User: The target is calmodulin: MADSLTEEQVSEYKEAFSLFDKDGDGQITTKELGTVMRSLGQNPSESELQDMINEVDADNNGTIDFPEFLTMMARKMKDTDSEEEIREAFKVFDRDNNGFISAAELRHVMTSIGEKLTDDEVDEMIREADQDGDGRIDYNEFVQLMMQK
The starting minibinder is: SEEEERRERFLSRLINVFREIIEEHERRGELSEELKELGREALESENKRESAFIALRWMLEFLKENQ

Here is the predicted structure of the unmutated complex.
């Protein structure tokens, strides 16, 4: 399973987690999460940290146990690799680099790789992805389509 | 929900578009072994999100090889 954590990664994460598990009770605080991740070579933003906490700390008790930490790291590693590839794919479509995929751009790329779409087919794809109705797909909409569970 | 249904329709349409692209290139014998494997993974996955994601990876690799 290419997207799951290896035994070596788990061991590395256990080591880092243990440095901040002050009581030895198998928990760290949410305030420590960023520091633990940075010790592992990650550089999460504040909003990324909050999103990760919200996903696993449903009762908002301010602490994270090691199984929850592993779950977050497995998702983060998978999401980070996926997000980079999604960003690269988005750049293929967004040739103007304006942060949007237009119907013309979608059509152009699909034609260039071998599929000729009608105007109606392109418009339907845009409409299905376009939550705010502006006739284009922005980066966040594209990410949500591809990475939402 | 309606949003989930729209997402599913988008993913299905995207996957179908990529199926035709991948199968046509494969029929013409134009794909590297890597692209053949990626294409198989994209089209055999039972999860539409995963299938669409792998299809985009296929596109990126295809463009690298044919740029």
């Amino acid at each position: 399973m290419a997207d799951s954590l290896t035994e070596e990664q788990v061991s590395e994460y256990k080591e880092a987690f243990s440095l901040f598990d002050k009581d030895g009770d198998g928990q760290i605080t949410t305030k420590e999460l960023g520091t633990v991740m940075r010790s592992l070579g990650q550089n999460p933003s504040e909003s990324e940290l909050q999103d990760m906490i919200n996903e696993v700390d449903a009762d908002n008790n301010g602490t994270i146990d090691f199984p929850e930490f592993l779950t977050m790291m497995a998702r983060k590693m998978k999401d980070t690799d996926s997000e980079e590839e999604i960003r690269e794919a988005f750049k293929v479509f967004d040739r103007d680099n304006n942060g949007f995929i237009s119907a013309a751009e979608l059509r152009h790329v699909m034609t260039s790789i071998g599929e000729k779409l009608t105007d109606d087919e392109v418009d339907e794809m845009i409409r299905e992805a376009d939550q705010d109705g502006d006739g284009r797909i922005d980066y966040n909409e594209f990410v949500q389509l591809m990475m939402q569970k | 929900s309606e949003e989930e249904e729209r997402r599913e329709r988008f993913l299905s349409r995207l996957i179908n578009v990529f199926r035709e692209i991948i199968e046509e290139h494969e029929r013409r014998g134009e794909l590297s072994e890597e692209l053949k494997e990626l294409g198989r993974e994209a089209l055999e996955s039972e999860n539409k999100r995963e299938s669409a994601f792998i299809a985009l990876r296929w596109m990126l690799e295809f463009l690298k090889e044919n740029q």

Model: The structures and binding effects that follow are all computed predictions, not measurements.

User: Is the binder swap R49→L likely to make it stickier toward calmodulin?

Model: No, binding is predicted to be about the same. In binder helix 3, R49 lies against the target's M146, M147 and Q148, while leucine keeps only M146. The other two contacts appear to add little, and the starting design remains the parent, the best design so far.

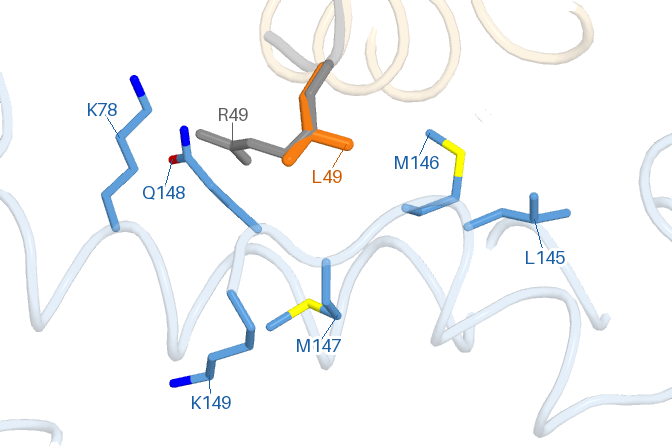
R49→L beside target M146, M147 and Q148, with the old side chain gray, the new one orange and target residues blue. Each close-up shows one of several predicted models, with close polar atoms joined by dashes; the text goes by what most predictions agree on, which may be fewer bonds.

User: Does L56→R hurt binding?

Model: Yes, predicted binding suffers badly. L56, in binder helix 3, nestles against the target's A89, F142 and M146. The mutant cannot be placed reliably on the target, probably because this nonpolar pocket offers nothing to offset a buried charge and a longer side chain.

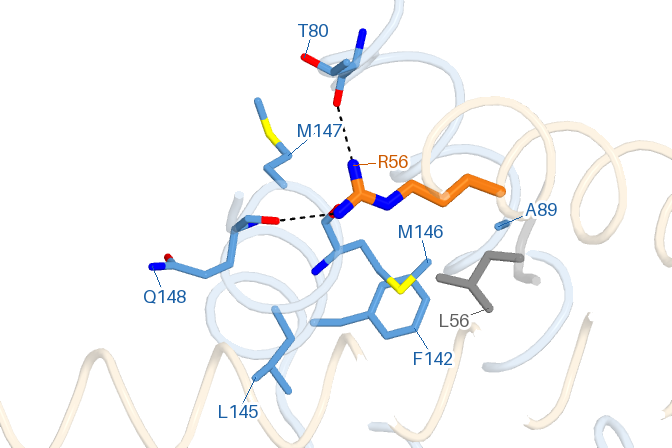
L56→R with target A89, F142 and M146.

User: Which way does affinity move with R6→A?

Model: It is predicted to stay put. In binder helix 1, R6 only grazes the target's R127, E128, D130 and Q131, and alanine just brushes E128. Despite the acidic neighbors, this arginine seems to have little grip to lose.

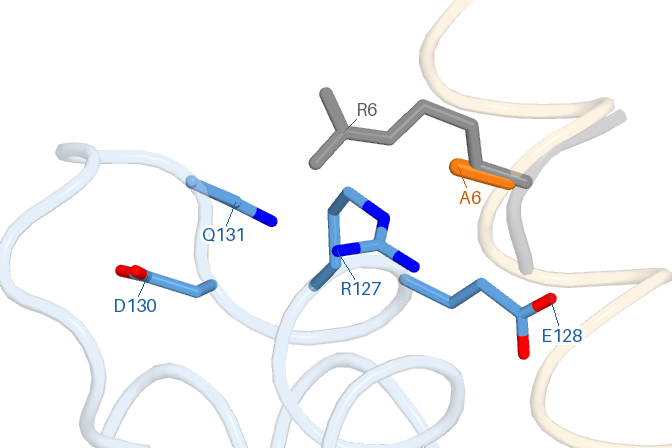
R6→A near target R127, E128, D130 and Q131.

User: True or false: compared with the parent, E24→K changes binding very little.

Model: False; predicted binding improves. E24, in binder helix 1, has no stable contact with the target. Lysine forms a salt bridge with target E115 and a hydrogen bond to the backbone of G114, so reversing the charge apparently turns an acidic neighbor into a partner. This mutant becomes the parent.

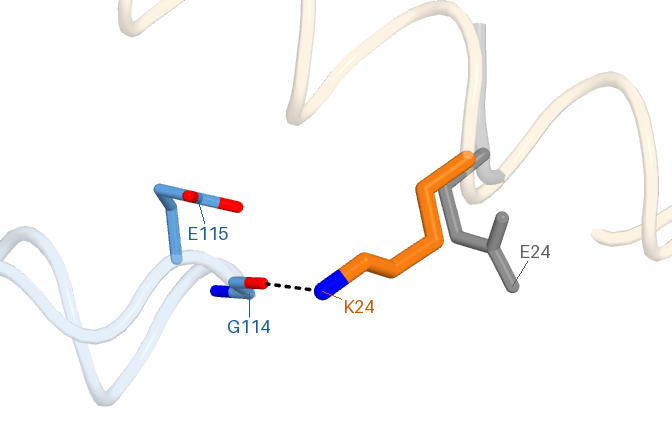
E24→K beside target G114 and E115.

User: Is F53→R likely to make the binder stickier?

Model: Yes, it is predicted to be stickier. In binder helix 3, F53 rests on the target's S82, E85 and I86. Arginine keeps I86 and reaches M146, both packing against it and hydrogen bonding to its backbone. Binder R49 also gains a hydrogen bond to the backbone of target L145, and binder R57 settles against target E85. A long hydrogen bond donor seems to suit this spot better than a ring. This mutant, which retains K24, is the new parent.

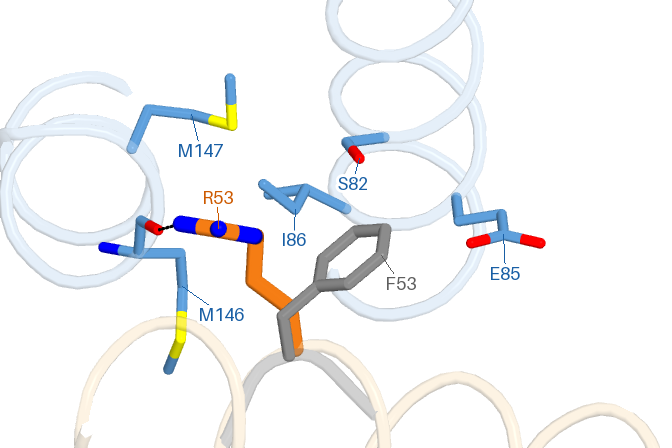
F53→R among target S82, E85, I86 and M146.

User: Does I21→N harm binding?

Model: Yes, the predicted loss is large. I21, in binder helix 1, covers the target's I113 and E115. Asparagine touches I113 and G114 and hydrogen bonds to the E115 backbone, but other contacts give way: binder V17 leaves target E115, binder M59 leaves target I113, and binder K24 loses its bond to target G114. One new hydrogen bond apparently cannot replace the nonpolar packing that supports this patch.

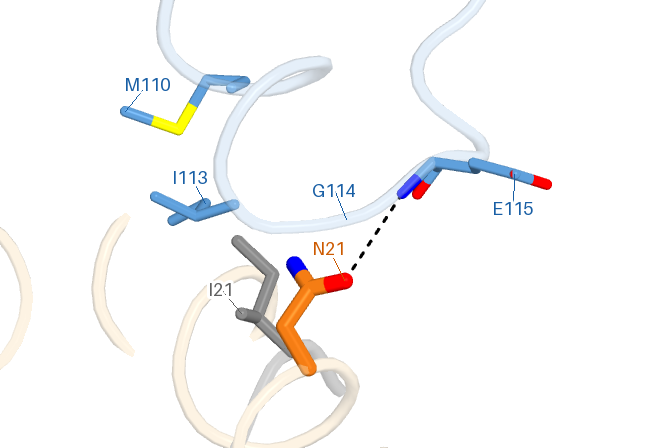
I21→N with target I113, G114 and E115.

User: In which direction does M59→F move affinity?

Model: Downward, by prediction. M59, in binder helix 3, fits among the target's A89, V92, F93 and I113. Phenylalanine keeps these and adds V109, yet binder K24 loses its salt bridge to target E115 and binder L63 comes off target I113. The rigid ring may shift the binder where flexible methionine adapts to the pocket.

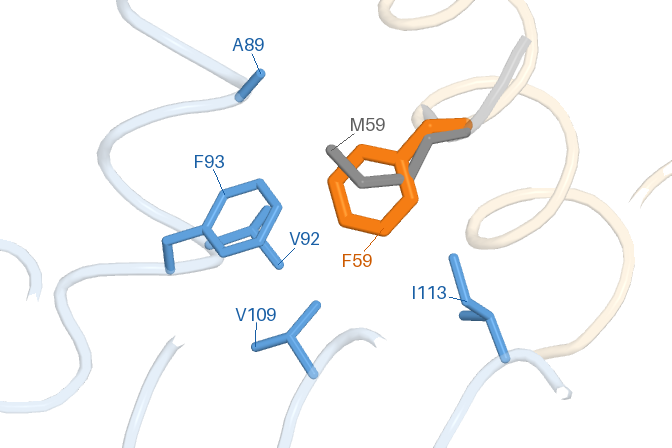
M59→F among target A89, V92, F93, V109 and I113.

User: True or false: R7→A makes little difference to binding.

Model: True, as modeled. R7, in binder helix 1, leans on target L145, which alanine hardly reaches. Meanwhile, binder F10 gains a backbone hydrogen bond to target E128, and binder L11 meets target M146, which may offset the loss. The parent keeps R7.

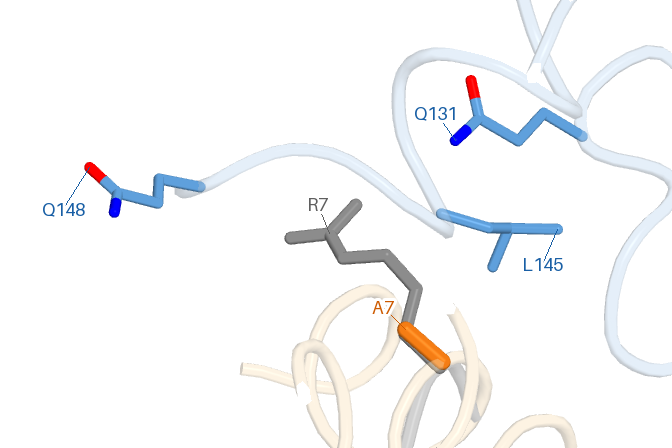
R7→A near target Q131, L145 and Q148.

User: Should F62→S make the binder stickier?

Model: No, it is expected to be less sticky. F62, in binder helix 3, lies against target I113, whereas serine makes no lasting contact. The small polar side chain probably leaves part of that hydrophobic surface uncovered.

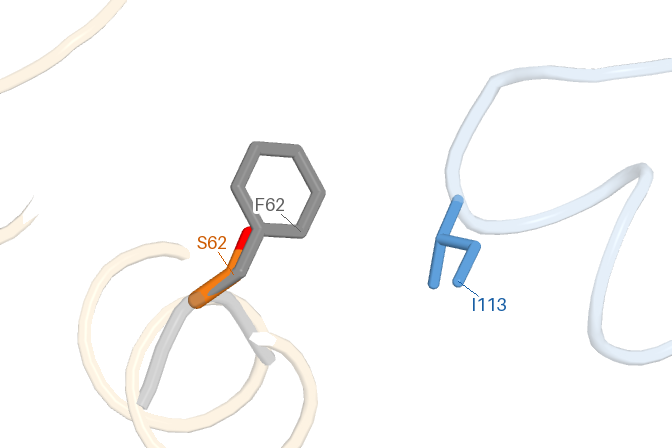
F62→S beside target I113.

User: Does R13→W hurt binding?

Model: Yes, computed binding weakens. In binder helix 1, R13 runs along the target's E124, M125 and E128 and forms a salt bridge with E128. Tryptophan keeps M125 and turns to target L106, L117 and E121, hydrogen bonding to the last, while binder L14 loses touch with target M125. The new contacts seem not to repay the lost charge pair and packing.

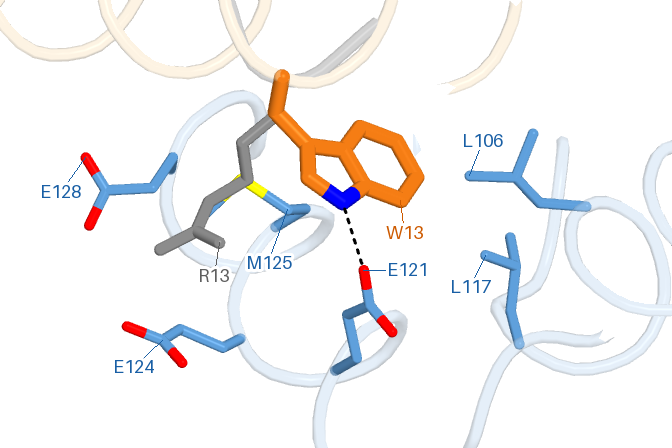
R13→W with target L106, L117, E121, E124, M125 and E128.

User: Where does affinity go with L60→V?

Model: Essentially nowhere, in the prediction. L60, in binder helix 3, touches the target's E85 and E88. Valine touches E88 and A89, and binder K64 gains a salt bridge to target E88. It looks like an even trade, and the parent keeps leucine.

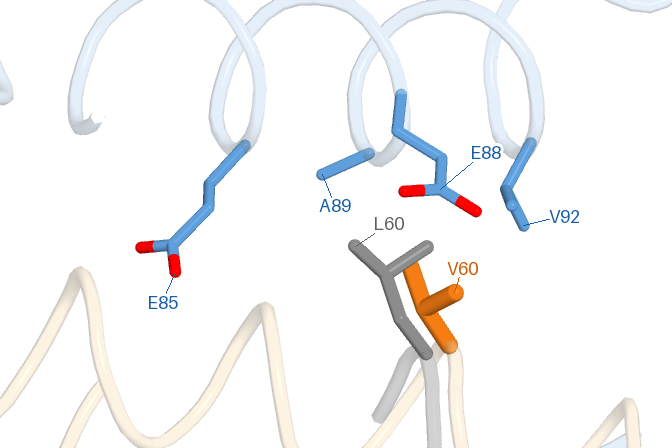
L60→V near target E85, E88 and A89.

User: True or false: L11→E leaves binding close to the parent's.

Model: False; predicted binding deteriorates. L11, in binder helix 1, only skims the target's L145 and M146. Glutamate skims L145, and binder R6 picks up target Q131. These small changes do not explain the drop, though a negative charge beside nonpolar residues on an acidic target may be costly.

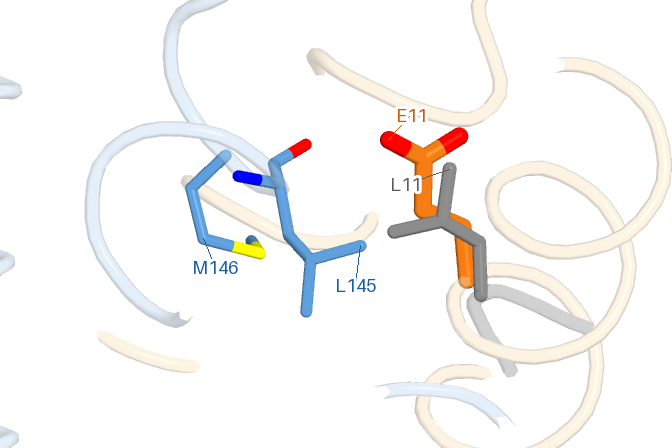
L11→E beside target L145 and M146.

User: Is E20→K likely to make the binder stickier?

Model: Yes, stickier according to the prediction. E20, in binder helix 1, makes only glancing contact with target E115, while lysine packs against it. No new salt bridge appears, so the gain plausibly comes from closer packing and relief of repulsion between like charges. K20 joins K24 and R53 in the new parent.

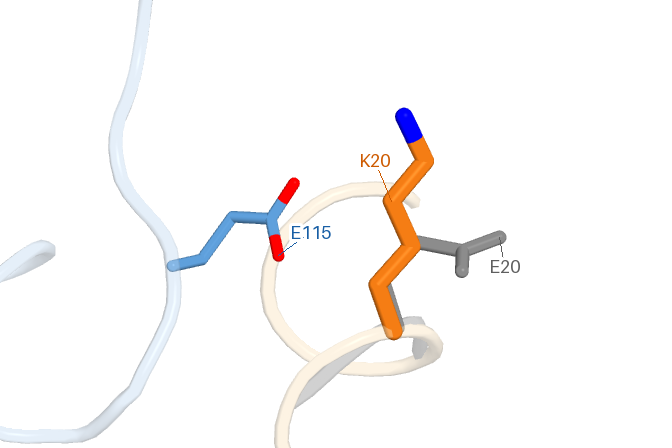
E20→K beside target E115.

User: Does L63→I weaken binding?

Model: No, modeled binding is essentially unchanged. At this position in binder helix 3, leucine and isoleucine both contact the target's V92 and I113. The patch seems to accept either branching pattern, and L63 stays.

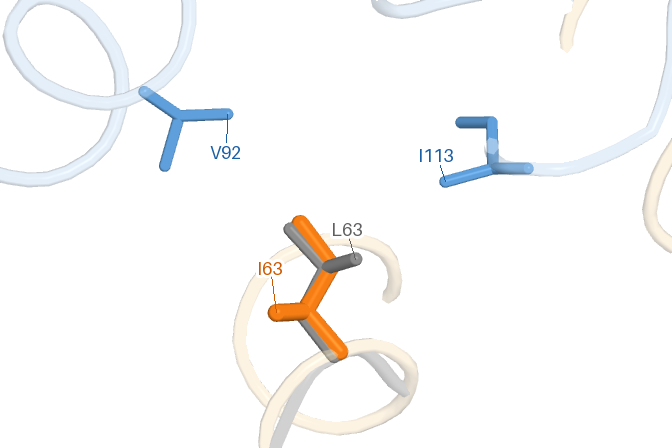
L63→I with target V92 and I113.

User: Which way does M59→R shift affinity?

Model: Sharply downward, in the prediction. Methionine's contacts with target A89, V92, F93 and I113 give way to a mutant with no dependable bound arrangement. Burying a charge in this hydrophobic pocket is probably more disruptive than the extra bulk of phenylalanine.

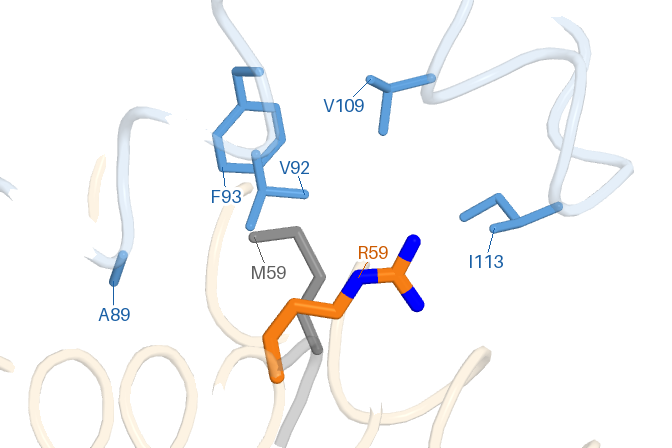
M59→R among target A89, V92, F93 and I113.

User: True or false: L56→Y changes binding very little.

Model: False; predicted binding falls steeply. Leucine fits against target A89, F142 and M146, but the tyrosine mutant has no trustworthy placement from which to read contacts. Since arginine also fares badly, the pocket seems to reject larger, more polar side chains, although these swaps cannot separate size from polarity.

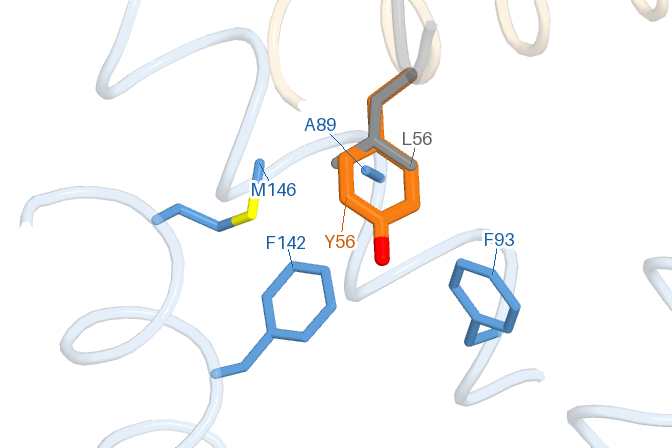
L56→Y with target A89, F93, F142 and M146.

User: Would R57→K make the binder stickier?

Model: No, it is expected to bind about as well. From binder helix 3, both arginine and lysine lie against target E85 and form a salt bridge with it. Either positive side chain appears to serve, and the parent keeps R57.

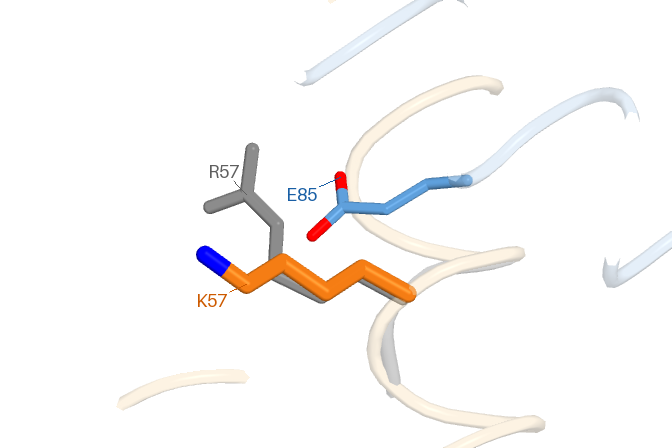
R57→K beside target E85.

User: Does F62→Y hurt binding?

Model: No, predicted binding hardly changes. Tyrosine rests on target I113 as phenylalanine does, and binder R7 gains a hydrogen bond to target Q144. Taken with the serine mutant, this suggests that the ring's coverage matters and an added hydroxyl is tolerated. F62 stays.

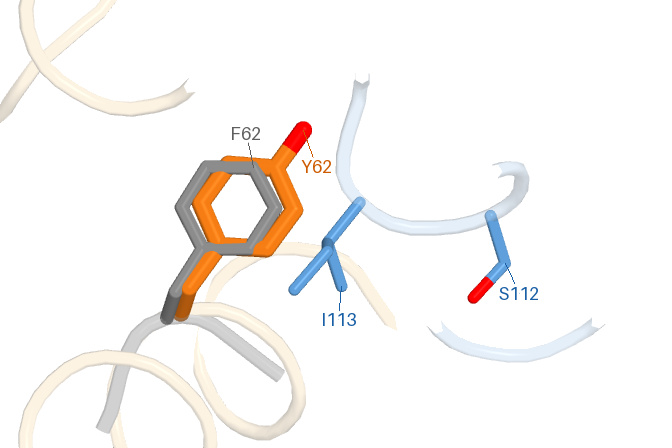
F62→Y near target S112 and I113.

User: In which direction does affinity move with F10→N?

Model: It is predicted to drop a long way. F10, in binder helix 1, sits among the target's M125, A129, I137 and L145. With asparagine, the binder's position becomes uncertain. A small polar amide presumably cannot fill the hydrophobic pocket that the ring occupies.

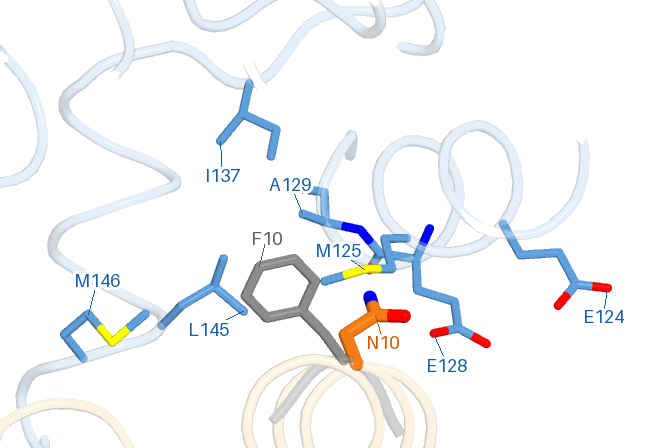
F10→N, laid onto the parent's pose, with target M125, A129, I137 and L145.

User: Which design comes out best, and what does calmodulin want from a binder?

Model: The best carries E20→K, E24→K and F53→R, and is predicted to bind far better than the start: SEEEERRERFLSRLINVFRKIIEKHERRGELSEELKELGREALESENKRESARIALRWMLEFLKENQ

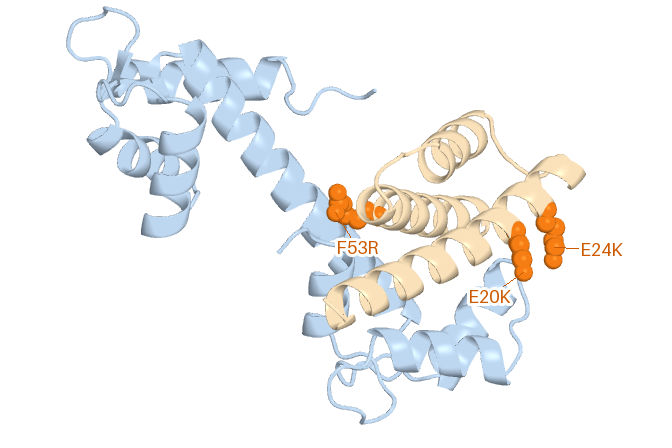
The whole final complex, with the target pale blue, the binder pale orange and the side chains from E20→K, E24→K and F53→R as orange spheres.

The predictions favor a closely fitted hydrophobic core presented by binder helices 1 and 3. Binder F10 supplies a ring for the pocket around target M125 and L145, binder L56 a compact aliphatic group against target A89, F142 and M146, and binder M59 a flexible nonpolar chain beside target V92 and F93. Around target I113, the binder does best with nonpolar I21, an aromatic ring at 62, and leucine or isoleucine at 63.

Around that core, the predictions favor well-placed positive side chains: binder K20 and K24 by target E115, binder R13 by target E124 and E128, binder R53 reaching the backbone of target M146, and arginine or lysine at binder position 57 facing target E85. Binder positions 6, 7, 49 and 60 tolerate the smaller residues tried.

On the binder, the predictions argue against charged or polar residues at 10, 21, 56 and 59, bulky rings at 13, 56 and 59, a small polar residue at 62, and glutamate at 11, 20 or 24.